# Ranking minibinder variants against an anti-sigma F factor antagonist

The target was the anti-sigma F factor antagonist from Halobacteroidaceae.

Target sequence: MELEIERVGVNLIVRIDGSLDLHTVDTLRKRIDEKLTGEVGIQNMILNLKNVDFIDSSGLGFIIGRYKQINNHGGKLKIINVNNSIKQVFELSGILKIVDVFTDEQEALQAV

Starting minibinder sequence: DKRIIKDYNELMEWLRRDIDSKKEAIDVFEFFIELHVTDPKLAKELRKEFKKIYKELIAEYDAKMKKKAKAQGKKYKGMPN

Computed backbone of the complex, before any changes:
Amino acid sequence: MELEIERVGVNLIVRIDGSLDLHTVDTLRKRIDEKLTGEVGIQNMILNLKNVDFIDSSGLGFIIGRYKQINNHGGKLKIINVNNSIKQVFELSGILKIVDVFTDEQEALQAV
Amino acid sequence: DKRIIKDYNELMEWLRRDIDSKKEAIDVFEFFIELHVTDPKLAKELRKEFKKIYKELIAEYDAKMKKKAKAQGKKYKGMPN
Repeated sequence: MELEIERVGVNLIVRIDGSLDLHTVDTLRKRIDEKLTGEVGIQNMILNLKNVDFIDSSGLGFIIGRYKQINNHGGKLKIINVNNSIKQVFELSGILKIVDVFTDEQEALQAV
Repeated sequence: DKRIIKDYNELMEWLRRDIDSKKEAIDVFEFFIELHVTDPKLAKELRKEFKKIYKELIAEYDAKMKKKAKAQGKKYKGMPN
């Protein structure tokens, strides 16, 4: 599992390579929390799931937690590059009612 | 409505396959209720049904992981919270 975090203006871009599961989510939370604590003025989070092909109940909980974290500060969670199987799980859980899904990072960065 | 019940059933089948945390399973269910279910009577019925399904999911996970641990010569310690 690899993780890249980049700030662009008020947006924090989180690029995940690997599975979202019981074994990976704790590290992801810690790395994101460290970045959010160290940065002033971050409003939105963009999760780039291009290289994520598996999600379990812990992975879905991670997504829900990121939504609550950003929403609690008045920001938006955006998700890009979700494959069809993961998108179906997001739809069933209700995530697609509260996040915007985009094709690429440029489109997500331009949306308000 | 029939669409909400259909989606609930599909989500429960997904949990049956991919559950690995007690807390996260509850959080996924509660999140579904918050976002899909506006009728408090339907929400109450689904919470009652989830209690039963949740116990079954834990028991099925435990049985599967006990069998796997025994095959590897290890002790199974229960599903993570």

Every structure here was predicted, and every effect on binding came from a computed interface score rather than an experiment.

## 1. Asp20Ala + Phe31His

Asp20Ala + Phe31His ranked worse than the start, which remained the working design. The binder's loop residue Asp20 had hydrogen-bonded to target Ser57 and Ser58, while Phe31, on helix 2, lay against target Ile64, Ile95 and Ile98. The variant could not be placed reliably. Alanine cannot form side-chain hydrogen bonds and histidine is more polar than phenylalanine, so either mutation may have hurt.

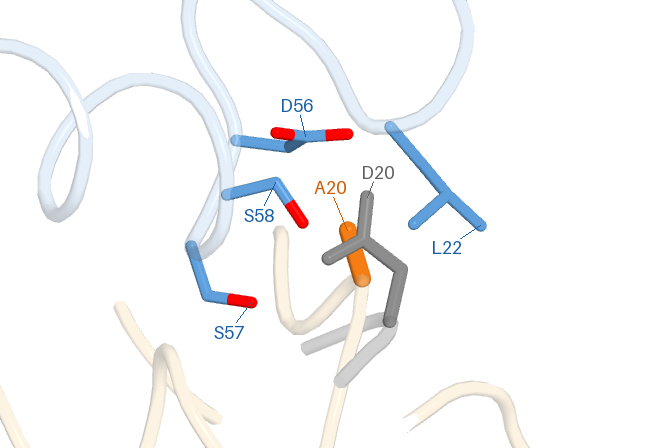
Asp20Ala laid onto the earlier pose near target Asp56, Ser57 and Ser58, with the old side chain gray, the new one orange and target residues blue. The close-ups each come from a single predicted structure, whose polar contacts are dashed; the description keeps to bonds found in a majority of the models.

## 2. Glu10Phe

Glu10Phe was predicted to bind worse and was dropped. On binder helix 1, Glu10 had rested against target Leu92. A hydrophobic ring might seem a natural partner for leucine, but the variant's pose was too uncertain to explain the result.

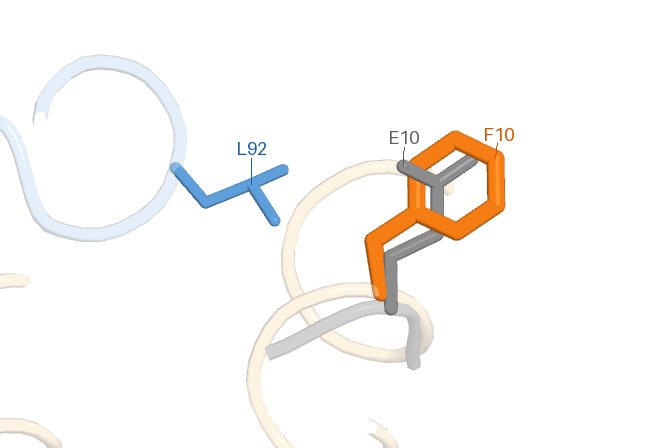
Glu10Phe laid onto the earlier pose beside target Leu92.

## 3. Trp14Tyr

Trp14Tyr was inferior by the score, so tryptophan stayed. From binder helix 1, it spanned target Asp56, Ser57, Leu60 and Val89. Tyrosine's smaller ring may cover that patch less well, though no dependable pose confirmed this.

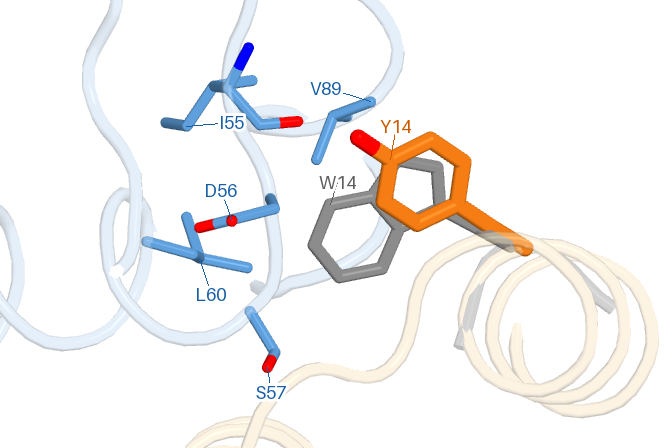
Trp14Tyr laid onto the earlier pose near target Asp56, Ser57, Leu60 and Val89.

## 4. Asp18Thr + Asp20Thr

Asp18Thr + Asp20Thr was predicted to bind far better and became the working design. Binder Asp20 had held a negative charge close to target Asp56. Threonine removed that charge while preserving the hydrogen bonds to target Ser57 and Ser58. On helix 1, Thr18 lost contact with target Phe54 but added a backbone-mediated hydrogen bond to Ser57.

Farther away, binder Phe31 gained contact with target Ser93 and Gly94. Relief of charge repulsion is a plausible reason for the gain, although neither mutation was tested alone.

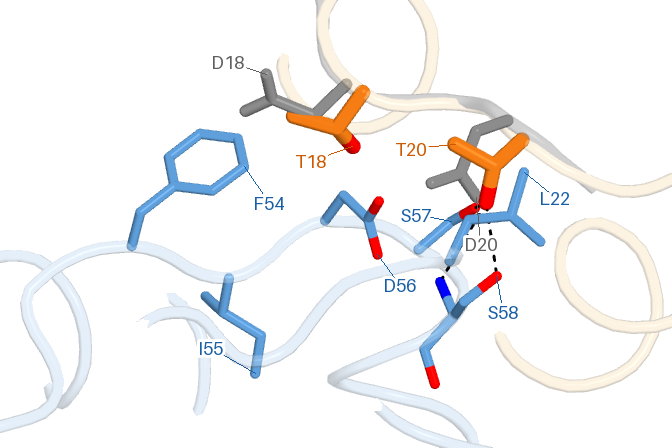
Asp18Thr + Asp20Thr near target Leu22, Phe54, Asp56, Ser57 and Ser58.

## 5. Phe31Ser

Phe31Ser ranked far worse and was discarded. The binder's new serine hydrogen-bonded to the backbone of target Ser93, but the ring's packing against target Ile64, Ile95 and Ile98 disappeared. New polar contacts apparently could not repay the loss of buried hydrophobic surface.

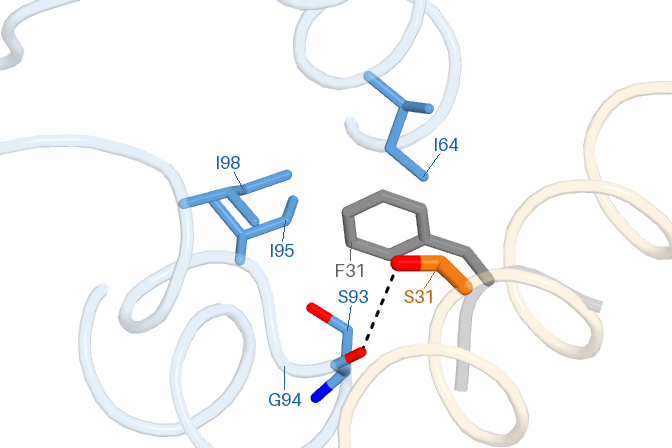
Phe31Ser near target Ile64, Ser93, Ile95 and Ile98.

## 6. Lys52Arg

Lys52Arg left the ranking essentially unchanged and was not adopted. At this position on binder helix 3, neither side chain made lasting contact with the target. Hydrogen bonds shifted elsewhere, but a neutral result fit a charge-preserving swap outside the interface.

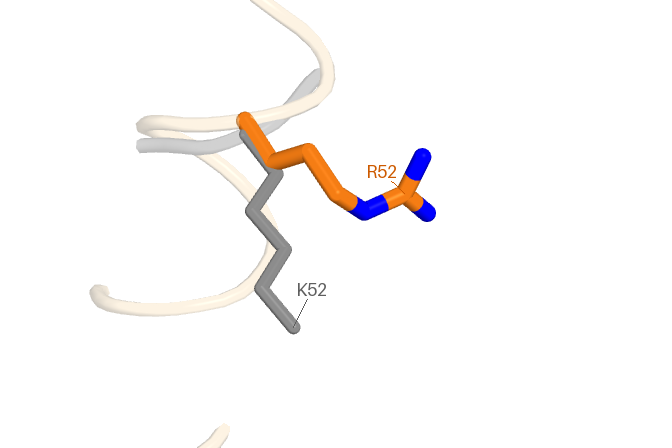
Lys52Arg, with no target residue close enough to draw.

## 7. His36Tyr

His36Tyr was less likely to bind, by the model, and was set aside. On binder helix 2, His36 had hydrogen-bonded to target Lys97 and the backbone of Glu91, Leu92 and Gly94. Tyrosine kept the packing but, of those bonds, only the one to Glu91. The backbone of binder Leu35 also lost its bond to Lys97. Histidine's compact ring, able to donate and accept hydrogen bonds, probably fit this site better.

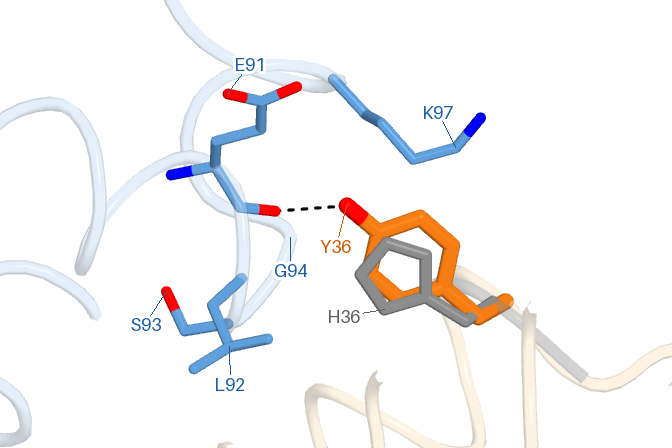
His36Tyr near target Glu91, Leu92, Gly94 and Lys97.

## 8. Thr20Ile + Phe31Asp

Thr20Ile + Phe31Asp was far inferior by the score and was rejected. Lacking a hydroxyl, binder Ile20 still touched target Leu22 and Asp56 but no longer bonded to Ser57 or Ser58. Binder Thr18 lost its bonds to Ser57 too. Asp31 brought a charge to a hydrophobic patch and retained only target Ile64. Both sites deteriorated, so the blame could not be divided.

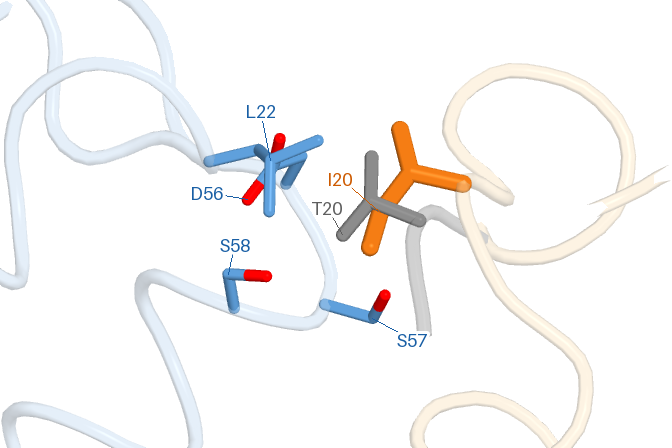
Thr20Ile near target Leu22, Asp56, Ser57 and Ser58.

## 9. His36Phe

With His36Phe, the binder was predicted to bind far worse, and histidine was retained. Phenylalanine still lay against target Gly94 and Lys97 but made none of histidine's hydrogen bonds. Tyrosine, which kept some bonding, had cost less, suggesting that this position needed polar atoms as well as a ring.

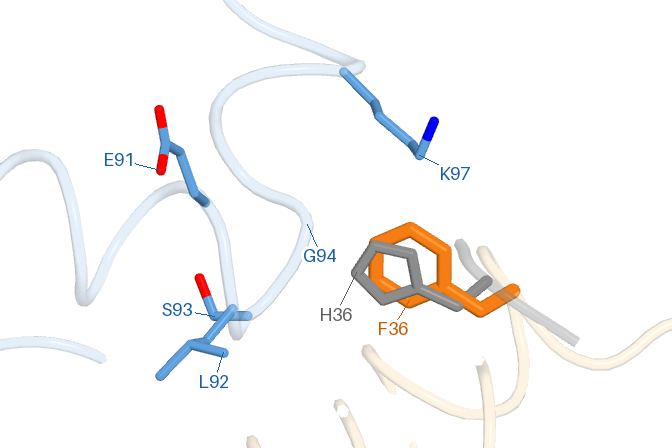
His36Phe near target Glu91, Leu92, Gly94 and Lys97.

## 10. Glu24Tyr

Glu24Tyr ranked better and joined the two threonines in the working design. On binder helix 2, Glu24 had formed a salt bridge with target Arg29 and touched Ser58. Tyrosine gave up the bridge, kept Ser58 and reached target Val25 and Gly61. Glycine leaves room on a helix surface, and covering it with a ring may have been worth more than the charge pair.

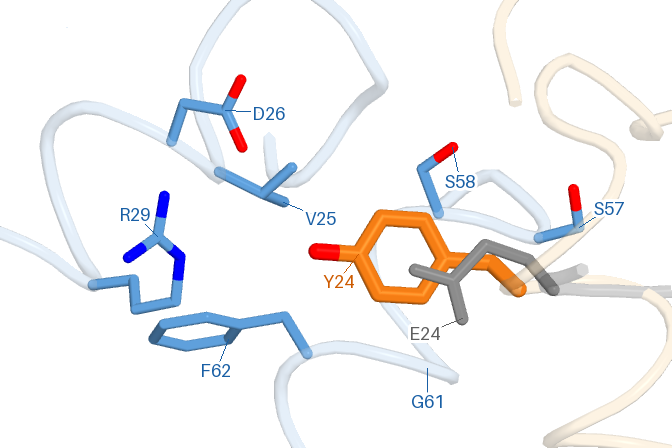
Glu24Tyr near target Val25, Arg29, Ser58 and Gly61.

## 11. Leu11Met + Val28Met

Leu11Met + Val28Met ranked far worse than the new working design and was dropped. Binder Leu11, on helix 1, had only grazed target Leu92 and Ser93, while Val28, on helix 2, sat against target Leu60. A longer side chain might have crowded Leu60, but with paired mutations and no trustworthy pose, that remained a guess.

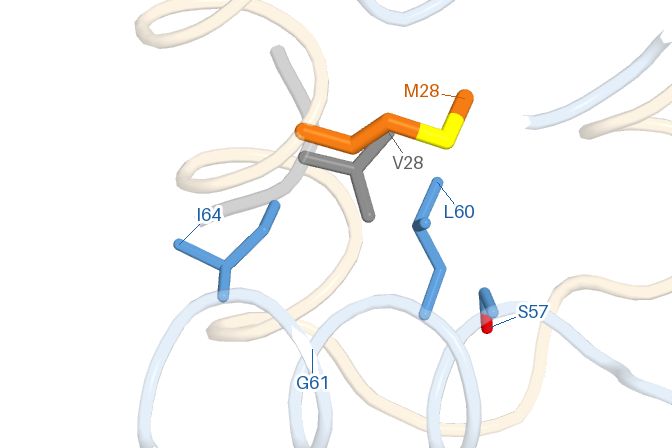
Val28Met near target Leu60, Gly61 and Ile64.

## 12. Ile19His + Phe31Val

The model rated Ile19His + Phe31Val far less likely to bind, and neither was kept. Binder Ile19, in the loop, had merely brushed target Ser57, whereas Phe31 now contacted target Tyr67 as well as its earlier partners. Shrinking the ring to valine seemed the likelier cause, but it was not isolated and the variant's placement was uncertain.

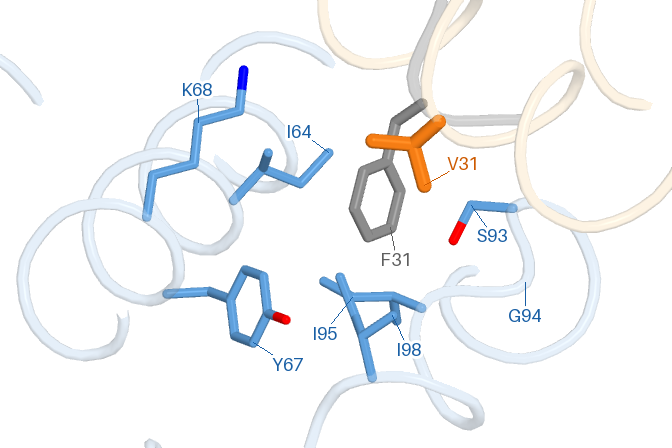
Phe31Val near target Ile64, Tyr67, Ile95 and Ile98.

## 13. Leu11Gln + Phe31Tyr

Leu11Gln + Phe31Tyr was predicted to bind far worse and was discarded. No reliable pose emerged. Tyrosine may have pushed a hydroxyl among the target isoleucines that surrounded binder Phe31, or glutamine may have disturbed hydrophobic packing around binder position 11.

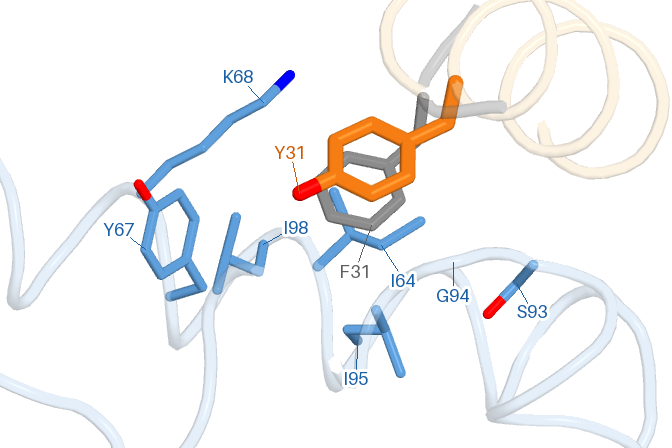
Phe31Tyr near target Ile64, Tyr67, Ile95 and Ile98.

## 14. Phe31Ile

By the score, Phe31Ile was far inferior, leaving the working design unchanged. Binder Ile31 touched target Ile64 but lost Tyr67, Ser93, Gly94, Ile95 and Ile98. This single mutation suggested that hydrophobicity alone was insufficient, and that the site favored the reach of a flat ring.

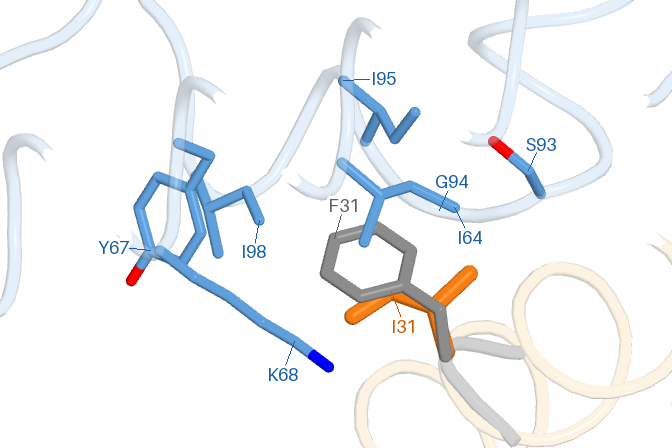
Phe31Ile near target Ile64, Tyr67, Ile95 and Ile98.

## 15. Glu10Trp + Val28Met

Glu10Trp + Val28Met ranked far worse and was rejected. It enlarged binder side chains that had met target Leu92 and Leu60, respectively, and the complex could not be modelled with confidence. The result echoed variants 2 and 11, hinting at excess bulk without showing which position was responsible.

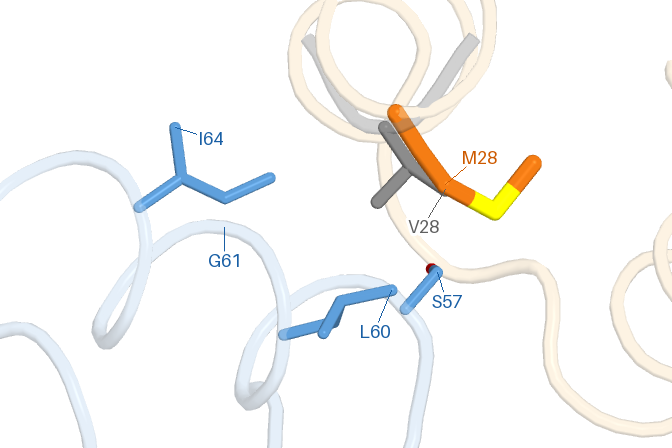
Val28Met beside target Ser57, Leu60, Gly61 and Ile64.

## 16. Asp7Ser + His36Tyr

Asp7Ser + His36Tyr was far less likely to bind, by the model, and was not carried forward. On binder helix 1, the shorter Ser7 nearly lost contact with target Leu92. Tyr36 bonded to the backbone of target Glu91 in place of histidine's bonds to Leu92, Gly94 and Lys97. His36Tyr alone had hurt an earlier working design, so it probably contributed, while serine's share was unclear.

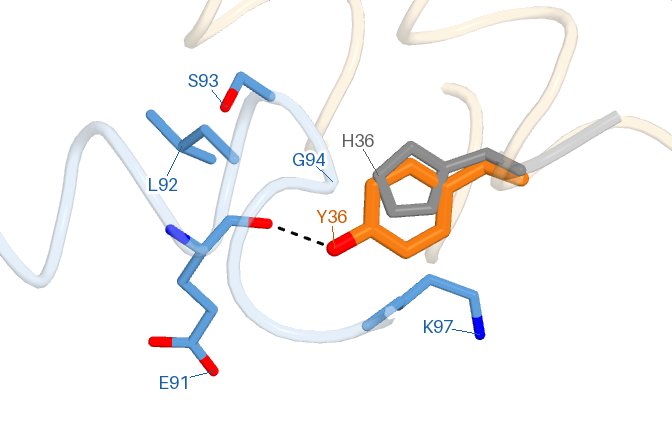
His36Tyr beside target Glu91, Leu92, Gly94 and Lys97.

## 17. His36Phe + Glu60Gln

His36Phe + Glu60Gln was predicted to bind far worse and was dropped. Binder position 60, on helix 3, had no persistent target contact before or after. Phe36 lay against target Gly94 and Lys97 without hydrogen bonding, which, given variant 9, probably explained the decline.

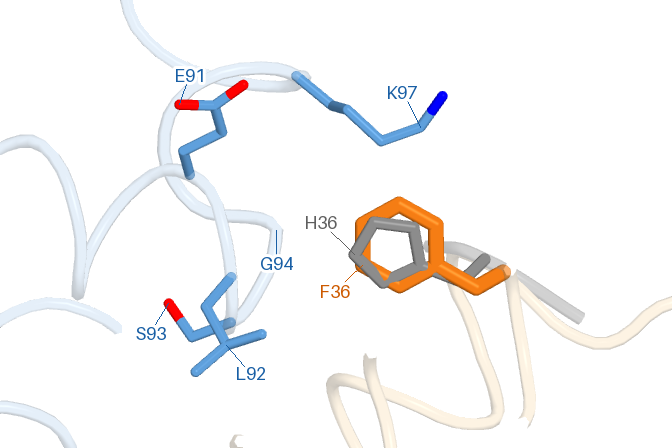
His36Phe beside target Glu91, Leu92, Gly94 and Lys97.

## The best design

The best design carried Asp18Thr + Asp20Thr + Glu24Tyr. It ranked far better than the start, and its interface was predicted with confidence.

Final sequence: DKRIIKDYNELMEWLRRTITSKKYAIDVFEFFIELHVTDPKLAKELRKEFKKIYKELIAEYDAKMKKKAKAQGKKYKGMPN

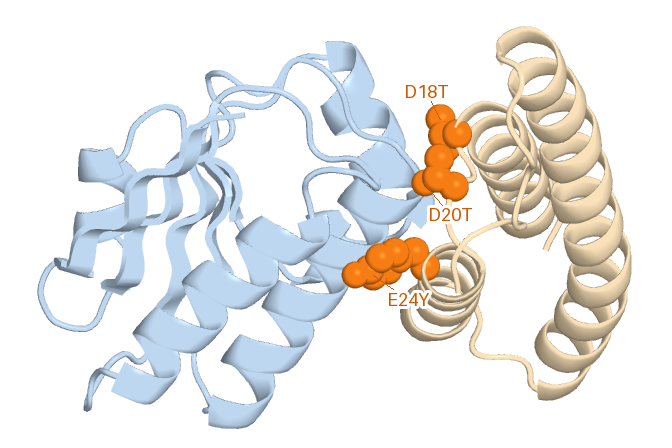
The final complex, with the target pale blue, the binder pale orange and the side chains of Thr18, Thr20 and Tyr24 as orange spheres.

## What this target wants from a binder

The predictions favored aromatic binder residues at three sites: Trp14 over target Leu60 and Val89, Tyr24 over target Val25 and Gly61, and Phe31 among target Ile64, Tyr67, Ile95 and Ile98. For polar contacts, they favored uncharged threonines at binder positions 18 and 20, beside target Asp56 to Ser58, and His36, bonding to target Lys97 and the nearby backbone. Binder Leu35 added packing and Glu34 formed a salt bridge with target Lys68, though neither was varied.

The rankings argued against replacing binder Phe31, removing His36's hydrogen bonds, shrinking Trp14 or putting an aromatic ring at position 10. On the weaker evidence of paired mutations, they also disfavored methionine at binder position 28 and negative charge beside target Asp56.